# Reviewing a minibinder against SDH assembly factor 2

A phenylalanine on a loop between two helices marks this site on SDH assembly factor 2 from Panagrolaimomorpha. All structures and binding outcomes described here are computed, and none comes from an experiment.

Target sequence: MIAMQLRGVVNLTTKLAGRTFSAAGTAGRNNIEEQRSRLLYQSKKRGILENDIIIGGFAEKTLPFLNQEQLDAYDRIINGGHMEWDLFYYVSGKKAAPKDLQDCSVFQIMVQYANEKKQ

Starting binder, 63 residues: SYDEEYRALARAGDLPAIMAAISRLVRESQETTDGEEAAAITRMNDRLLMLYLRVDAEQRRQQ

Here is the predicted structure of the unmutated complex.
Amino acid sequence: MIAMQLRGVVNLTTKLAGRTFSAAGTAGRNNIEEQRSRLLYQSKKRGILENDIIIGGFAEKTLPFLNQEQLDAYDRIINGGHMEWDLFYYVSGKKAAPKDLQDCSVFQIMVQYANEKKQ
Amino acid sequence: SYDEEYRALARAGDLPAIMAAISRLVRESQETTDGEEAAAITRMNDRLLMLYLRVDAEQRRQQ
């Protein structure tokens, strides 16, 4: 069997099958639920225990209740390239967050969650 | 109005009712095409989520 030709056929078929033929409303719901699932996993696997607890806990309570705009904002917060200890310090109020985070409503809600958890 | 709804939910402190209101707003945000209405829905969703987290934390402390 010619592996390169078979790989090429599989790649072409996968590319054609990868084209979206979904109904508009169904495709929209699937994308947001896929984003929620990814963000939940990423929130619980941060790499330091403090963030696994705080960010993971926040995600468990809130991700089902975020709309698309809020989910995109949350995605930018946890995947925006911040060092994990910096995120912890920002959310816990131990270090001043960058202005973009301070002005983000989802970040403000994360800070509230962290504050309520201390009590 | 949103303000009246918020005040009623805050007085009741009923987590299922707050969750139901948030779920309704998420659905409405997916259906609206007007940018100003979508922004108003998101602002109300932010408020209700903050309320939900506060009430949930208060009730957990009472247990």

That phenylalanine is the target's Phe65, and the binder's second helix meets it with Met19, Ile22 and Val26. The third helix runs past the same loop and along the target helix bearing Ser105, Ile109, Gln112 and Glu116. Each step changes the template, meaning the best design so far.

## Step 1: R54H

For binding the target, R54H is predicted to put the binder on par with the template. Arg54, on the binder's third helix, only grazes target Gln112 and Glu116. Histidine forms a hydrogen bond to Glu116 with no evident benefit, and the change is dropped.

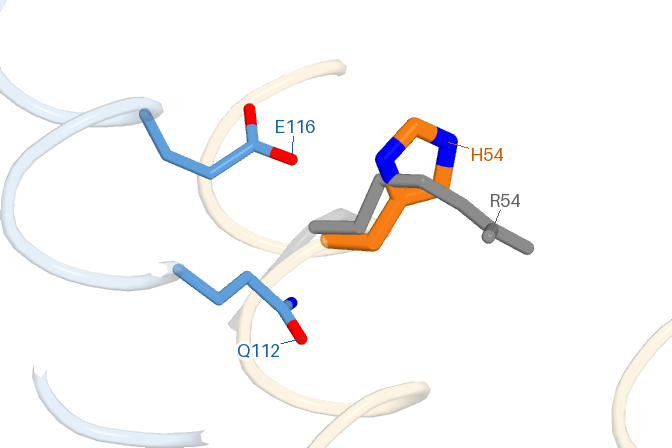
R54H beside target Gln112 and Glu116, with the old side chain in gray, the new one in orange and target residues in blue. Dashes in these pictures mark polar contacts in a single prediction; the discussion ignores those that don't recur across predictions.

## Step 2: N45I, D46E and R54K

In the modelled complex, the variant with N45I, D46E and R54K binds more favorably than the template. Binder Asn45 hydrogen-bonds to target Gln70 and the Phe65 backbone, whereas isoleucine rests against Asn67. Glutamate at binder position 46 gives up the aspartate's bond to Gln70 but still bonds to Ser105 and touches Ile109. Binder Lys54 stays peripheral.

Elsewhere, binder Val26 gains target Leu66 and Asn67, while Thr42 loses its bond to Glu69. Trading polar contacts for packing may lower the cost of shedding water, but no single change can be credited. All three carry forward.

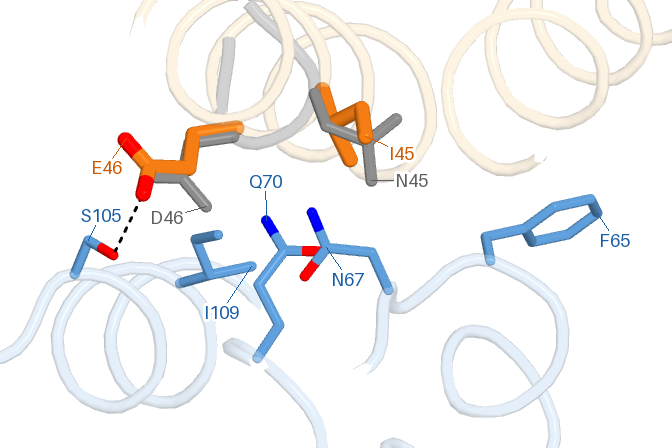
D46E and N45I with target Phe65, Asn67, Gln70, Ser105 and Ile109.

## Step 3: A38S

Swapping in A38S is expected to leave an equally good binder. Neither alanine nor serine at this third-helix position keeps a lasting contact with the target, so the hydroxyl probably has little to act on. The template keeps Ala38.

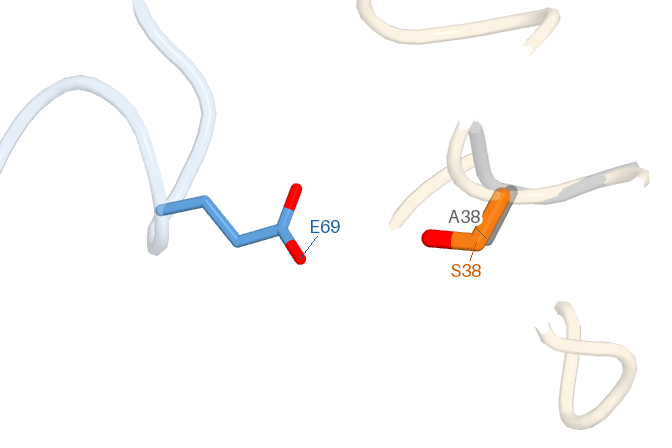
A38S shown with target Glu69.

## Step 4: T42E

Following T42E, predicted binding is greatly reduced. Binder Thr42 hydrogen-bonds to target Asn67 and lies against Gln70. With glutamate, the binder adopts a different pose, leaving the new acid beside the similarly charged target Glu116. A long, charged side chain probably cannot reproduce threonine's close fit at the loop, and Thr42 stays.

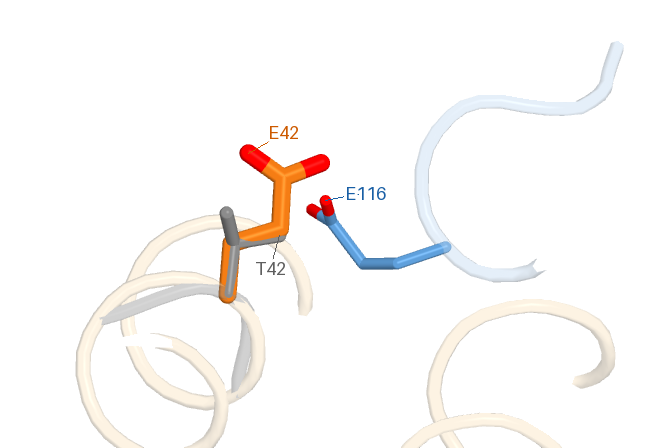
T42E near target Glu116, with the old binder laid onto the new pose.

## Step 5: I45M

In terms of computed binding, I45M makes the binder far inferior to the template. Binder Ile45 sits against target Asn67, while methionine only brushes Phe65 and Gln70. Binder Val26 and Thr42 also lose packing around the loop, and new contacts from Glu46 and Lys54 do not compensate. Isoleucine's compact, branched shape may seat this region better than a flexible chain, and it is retained.

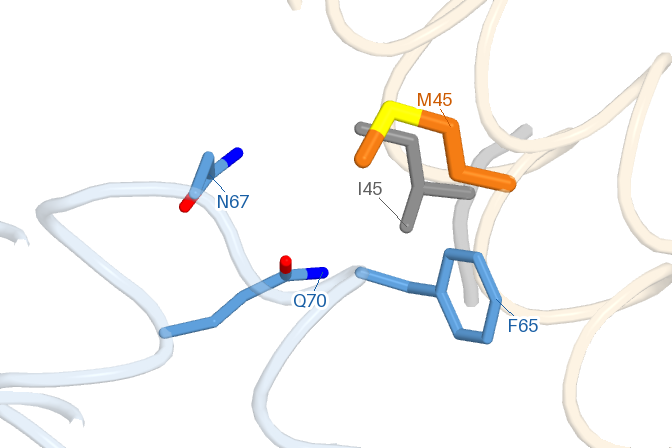
I45M with target Phe65, Asn67 and Gln70.

## Step 6: M50R

The M50R variant is modelled to bind more favorably than the template. Binder Met50 lies across target Gln108, Ile109 and Gln112. Arginine preserves the packing on the latter two and the backbone hydrogen bond to Gln112, and adds a hydrogen bond to Gln108. Its hydrocarbon stem plausibly stands in for methionine while its tip finds a polar partner.

Binder Tyr52 also reaches target Phe65, although Leu49 leaves Thr62, Leu53 leaves Lys61, and Arg61 loses its salt bridge to Glu116. Arg50 joins the template.

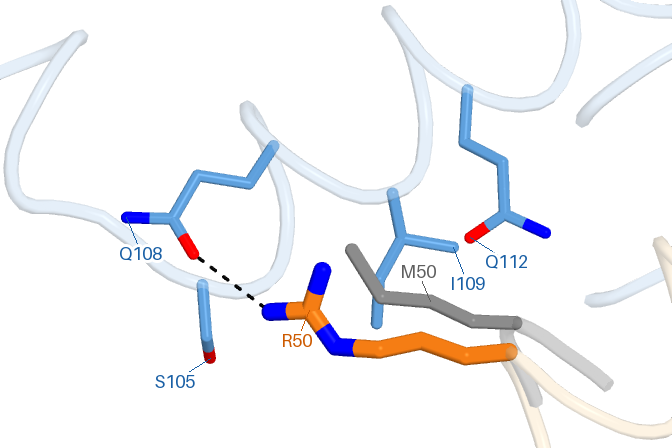
M50R with target Ser105, Gln108, Ile109 and Gln112.

## Step 7: R50D

Swapping in R50D is predicted to leave a much weaker binder. The variant cannot be placed reliably on the target, so its contacts are unknown. Aspartate is short and negative, and probably cannot cover target Ile109 and Gln112 as both methionine and arginine do. The template keeps Arg50.

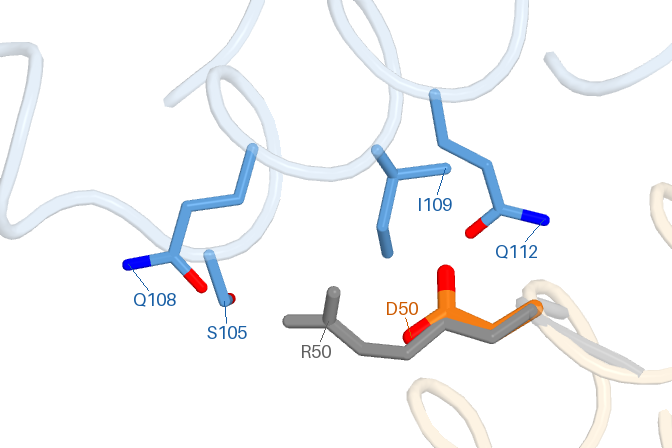
R50D laid onto the earlier design's pose, with target Ser105, Gln108, Ile109 and Gln112.

## Step 8: I22M

Following I22M, modelled binding is enhanced. Both side chains press on target Phe65 from the binder's second helix. The gains appear on the third helix, where Ile45 reaches target Gln70 and Leu49 reaches Thr62 and Leu66. Flexible methionine may adapt to the aromatic ring and let the neighboring helix settle closer. Met22 carries forward.

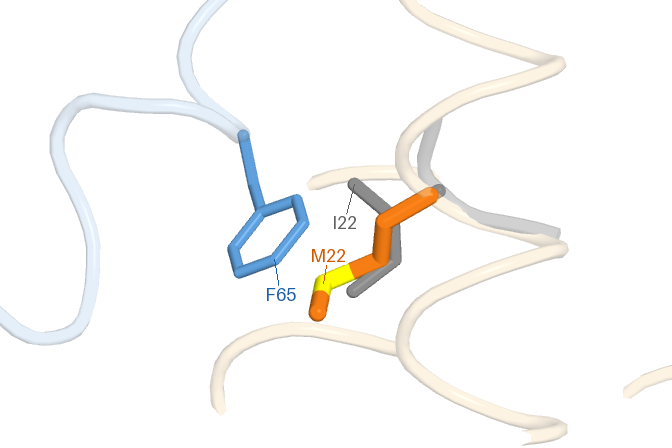
I22M beside target Phe65.

## Step 9: I45M, L49A and R61M

Together, I45M, L49A and R61M make the binder inferior to the template in predicted binding. The pose shifts, taking binder position 45 from target Asn67 and Gln70 over to Gln112 and Glu116. Binder Leu49 spans target Thr62, Leu66 and Ile109, but alanine scarcely reaches Ile109. Binder position 61 loses its hold on Glu116 and Gln119.

Removing the central leucine could unseat the helix, though I45M is also unfavorable alone in step 5. None of the three is kept.

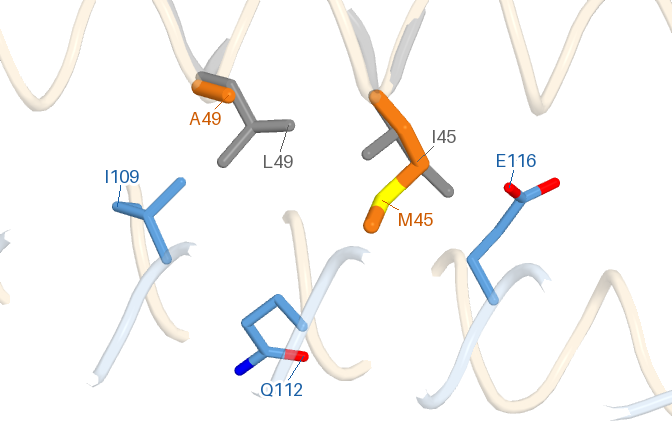
I45M and L49A with target Ile109, Gln112 and Glu116, with the old binder laid onto the new pose.

## Step 10: L53F, K54A and A57Y

In the computed complex, the variant with L53F, K54A and A57Y binds far less favorably than the template. Binder Leu53 touches target Thr62 and Tyr113, and phenylalanine adds Phe58, Lys61 and Ile109. Tyrosine at binder position 57 adds target Gln119 to alanine's contact with Glu116, while position 54 remains marginal.

Meanwhile, binder Leu49 loses target Leu66, and Tyr52 loses Lys61 and Phe65. The larger rings may prop the helix away from the loop, but their separate effects are unresolved. The template stands.

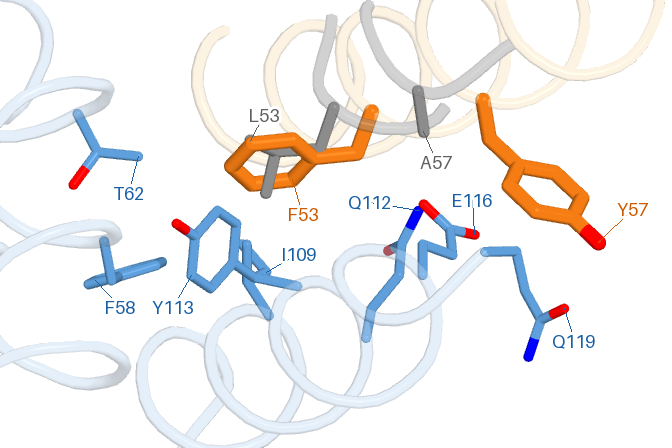
L53F and A57Y with target Phe58, Thr62, Ile109, Tyr113, Glu116 and Gln119.

## Step 11: K54R

Swapping in K54R is expected to give a binder as good as the template. The original arginine, like lysine, only skims target Gln112 and Glu116. This suggests that the gain in step 2 comes from N45I, D46E or both. Lys54 remains in the template.

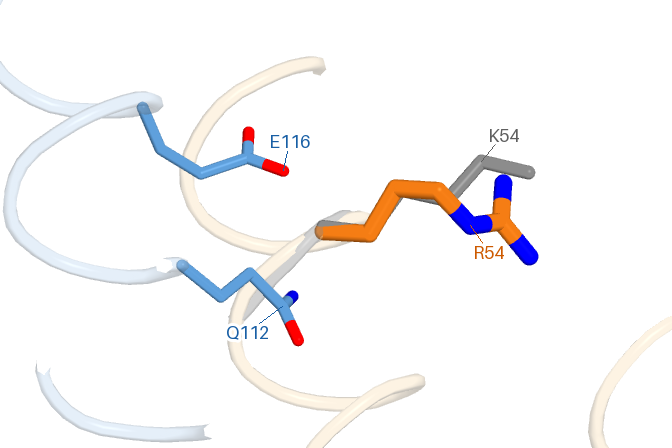
K54R beside target Gln112 and Glu116.

## Step 12: A57Q

Following A57Q, computed binding falls sharply. Binder Ala57 rests on target Glu116, but glutamine turns up across the site, touching Asn67 and hydrogen-bonding to Gln70 and the Phe65 backbone. In this new pose, binder Ser29, Ile45 and Leu49 lose contacts around the loop. The original arrangement may have room only for a small residue here, and Ala57 stays.

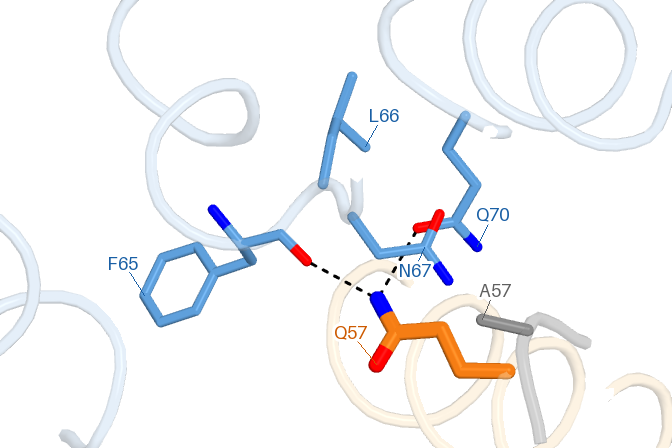
A57Q with target Phe65, Leu66, Asn67 and Gln70, with the old binder laid onto the new pose.

## Step 13: M19Y, M22W and R61T

For binding the target, M19Y, M22W and R61T are predicted to make the binder far inferior to the template. Both aromatics contact target Phe65, as the methionines do, and tryptophan also touches Thr62 and bonds to the Phe65 backbone. Binder Ser23 meets Phe65 too. Threonine at binder position 61 forfeits arginine's bond to the target Glu116 backbone and hardly reaches Gln119.

Binder Ser29, Ile45 and Glu46 lose their packing on target Asn67, Gln70 and Ser105, respectively. Bulk around Phe65 may lever these regions apart, although the changes are not tested separately. All are discarded.

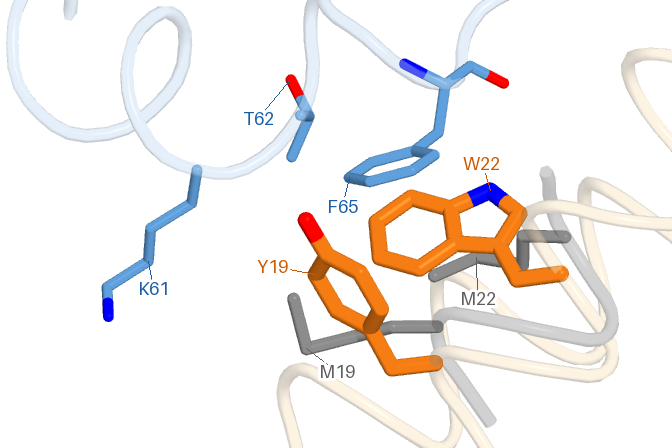
M22W and M19Y with target Lys61, Thr62 and Phe65.

## Step 14: D56W

In the model, the D56W variant binds less favorably than the template. Binder Asp56 forms a salt bridge with target Lys61, which tryptophan replaces with packing on Lys61 and Tyr113. Binder Tyr52 loses target Phe65, and Leu53 loses Thr62. These losses apparently outweigh new contacts from binder Thr42, Glu46 and Leu53, and the separation of binder Arg60 from the positive charge of target Lys61. Asp56 is retained.

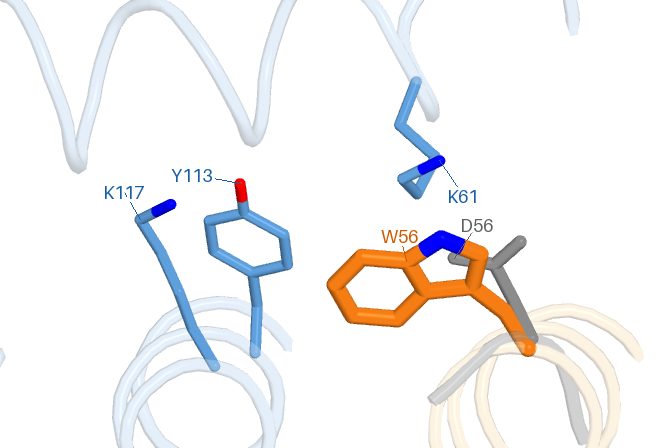
D56W with target Lys61, Tyr113 and Lys117.

## Step 15: I45Y

Swapping in I45Y is expected to leave a far weaker binder. Binder Ile45 fits against target Asn67 and Gln70, whereas the tyrosine variant yields no dependable arrangement to inspect. The ring may simply be too large for the space beside the loop. The template keeps Ile45.

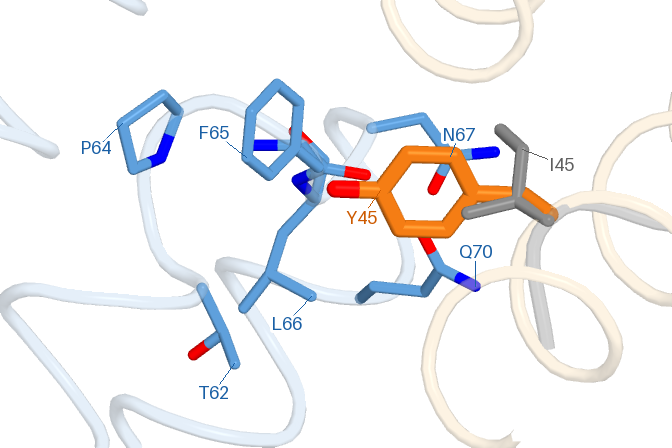
I45Y laid onto the earlier design's pose, with target Thr62, Pro64, Phe65, Leu66, Asn67 and Gln70.

## Step 16: T42Y

Following T42Y, predicted binding is much reduced. Binder Thr42 hydrogen-bonds to target Asn67 and, through its backbone, to Gln70. Tyrosine merely leans on Asn67, and binder Ser29 and Ile45 both lose that residue, although Glu46 gains a bond to Gln70. Taken with T42E, this suggests that the position needs a small polar side chain, and Thr42 remains.

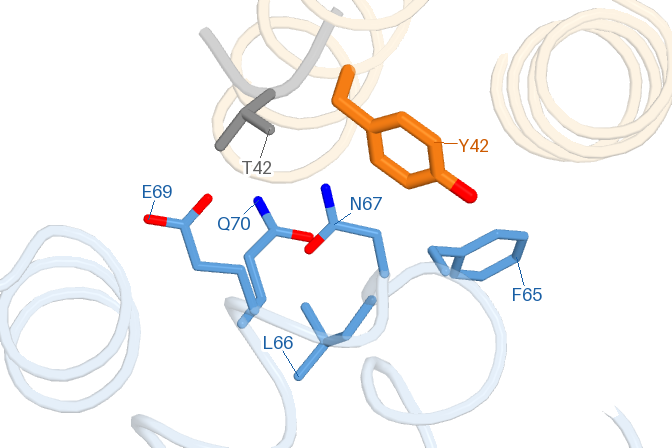
T42Y with target Phe65, Leu66, Asn67, Glu69 and Gln70.

## Step 17: L49E

In terms of modelled binding, L49E makes the binder far inferior to the template. Binder Leu49 occupies a largely nonpolar patch formed by target Thr62, Leu66 and Ile109. No trustworthy placement emerges for the glutamate variant, plausibly because burying an unpaired charge there is costly. Leu49 is kept.

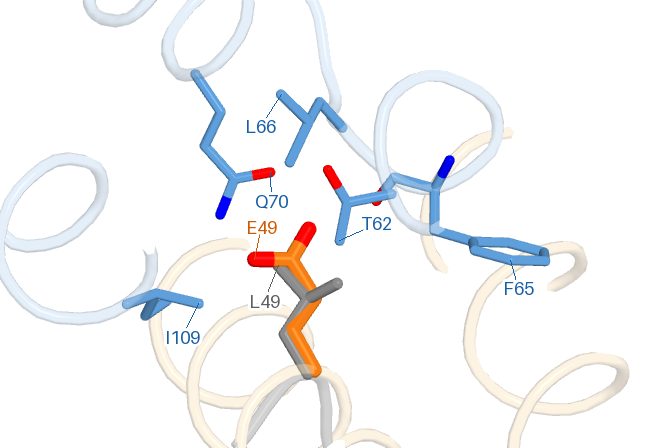
L49E laid onto the earlier design's pose, with target Thr62, Phe65, Leu66, Gln70 and Ile109.

## Step 18: R61M

In the predicted complex, the R61M variant binds as favorably as the template. Methionine keeps binder Arg61's contact with target Gln119 but loses its hydrogen bond to the Glu116 backbone. That bond lies near the binder's end and seems to contribute little. The template is unchanged.

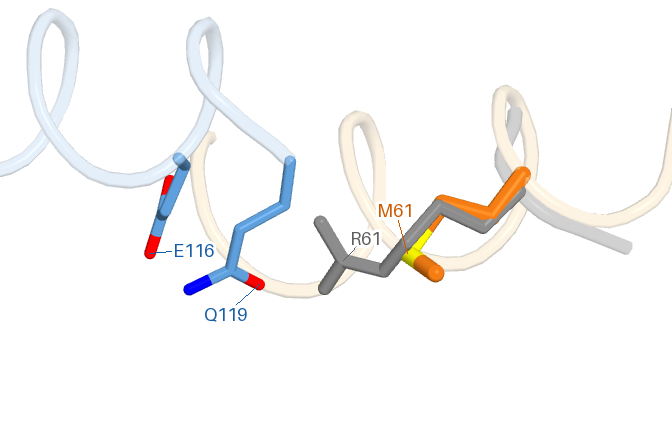
R61M beside target Glu116 and Gln119.

## The design with I22M, N45I, D46E, M50R and R54K

The best design overall is the template from step 8, which is predicted to bind far better than the starting binder, with a confidently modelled interface.

Final sequence: SYDEEYRALARAGDLPAIMAAMSRLVRESQETTDGEEAAAITRMIERLLRLYLKVDAEQRRQQ

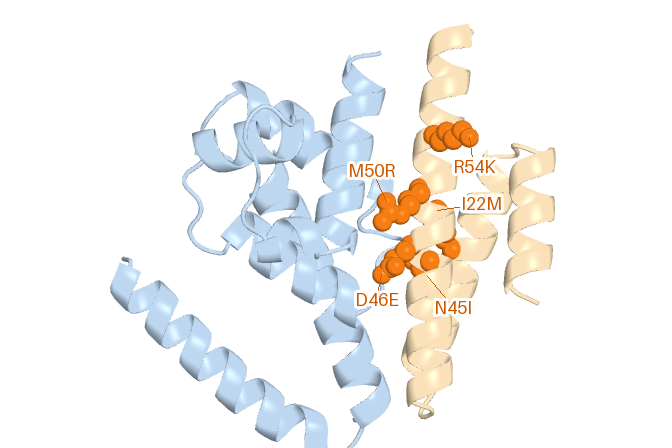
The whole final complex, with the target in pale blue, the binder in pale orange and side chains that differ from the start as orange spheres.

## What this target wants from a binder

The predictions favor a close fit around the target's loop. Binder Met19, Met22 and Val26 cover Phe65 with aliphatic side chains, joined by Tyr52 from the third helix. Small polar residues, Ser29 and Thr42, hydrogen-bond to target Asn67, with the compact, branched Ile45 alongside.

Further along the third helix, they favor leucines at 49 and 53 for the surface formed by target Thr62, Leu66, Ile109 and Tyr113. Binder position 50 suits a long side chain with a polar tip that reaches target Gln108. Binder Glu46 bonds to target Ser105, Asp56 pairs with target Lys61, and position 57 does best as alanine. Binder positions 38, 54 and 61 tolerate the single changes tried.

The predictions argue against acids at binder positions 42, 49 and 50, tyrosine at 42 or 45, methionine at 45, tryptophan at 56 and glutamine at 57. Aromatics at 19, 22, 53 and 57 also fare poorly, though they are tested only in combination. On this target, extra contacts from a larger side chain often come with lost contacts around the loop, so judge each change across the whole interface.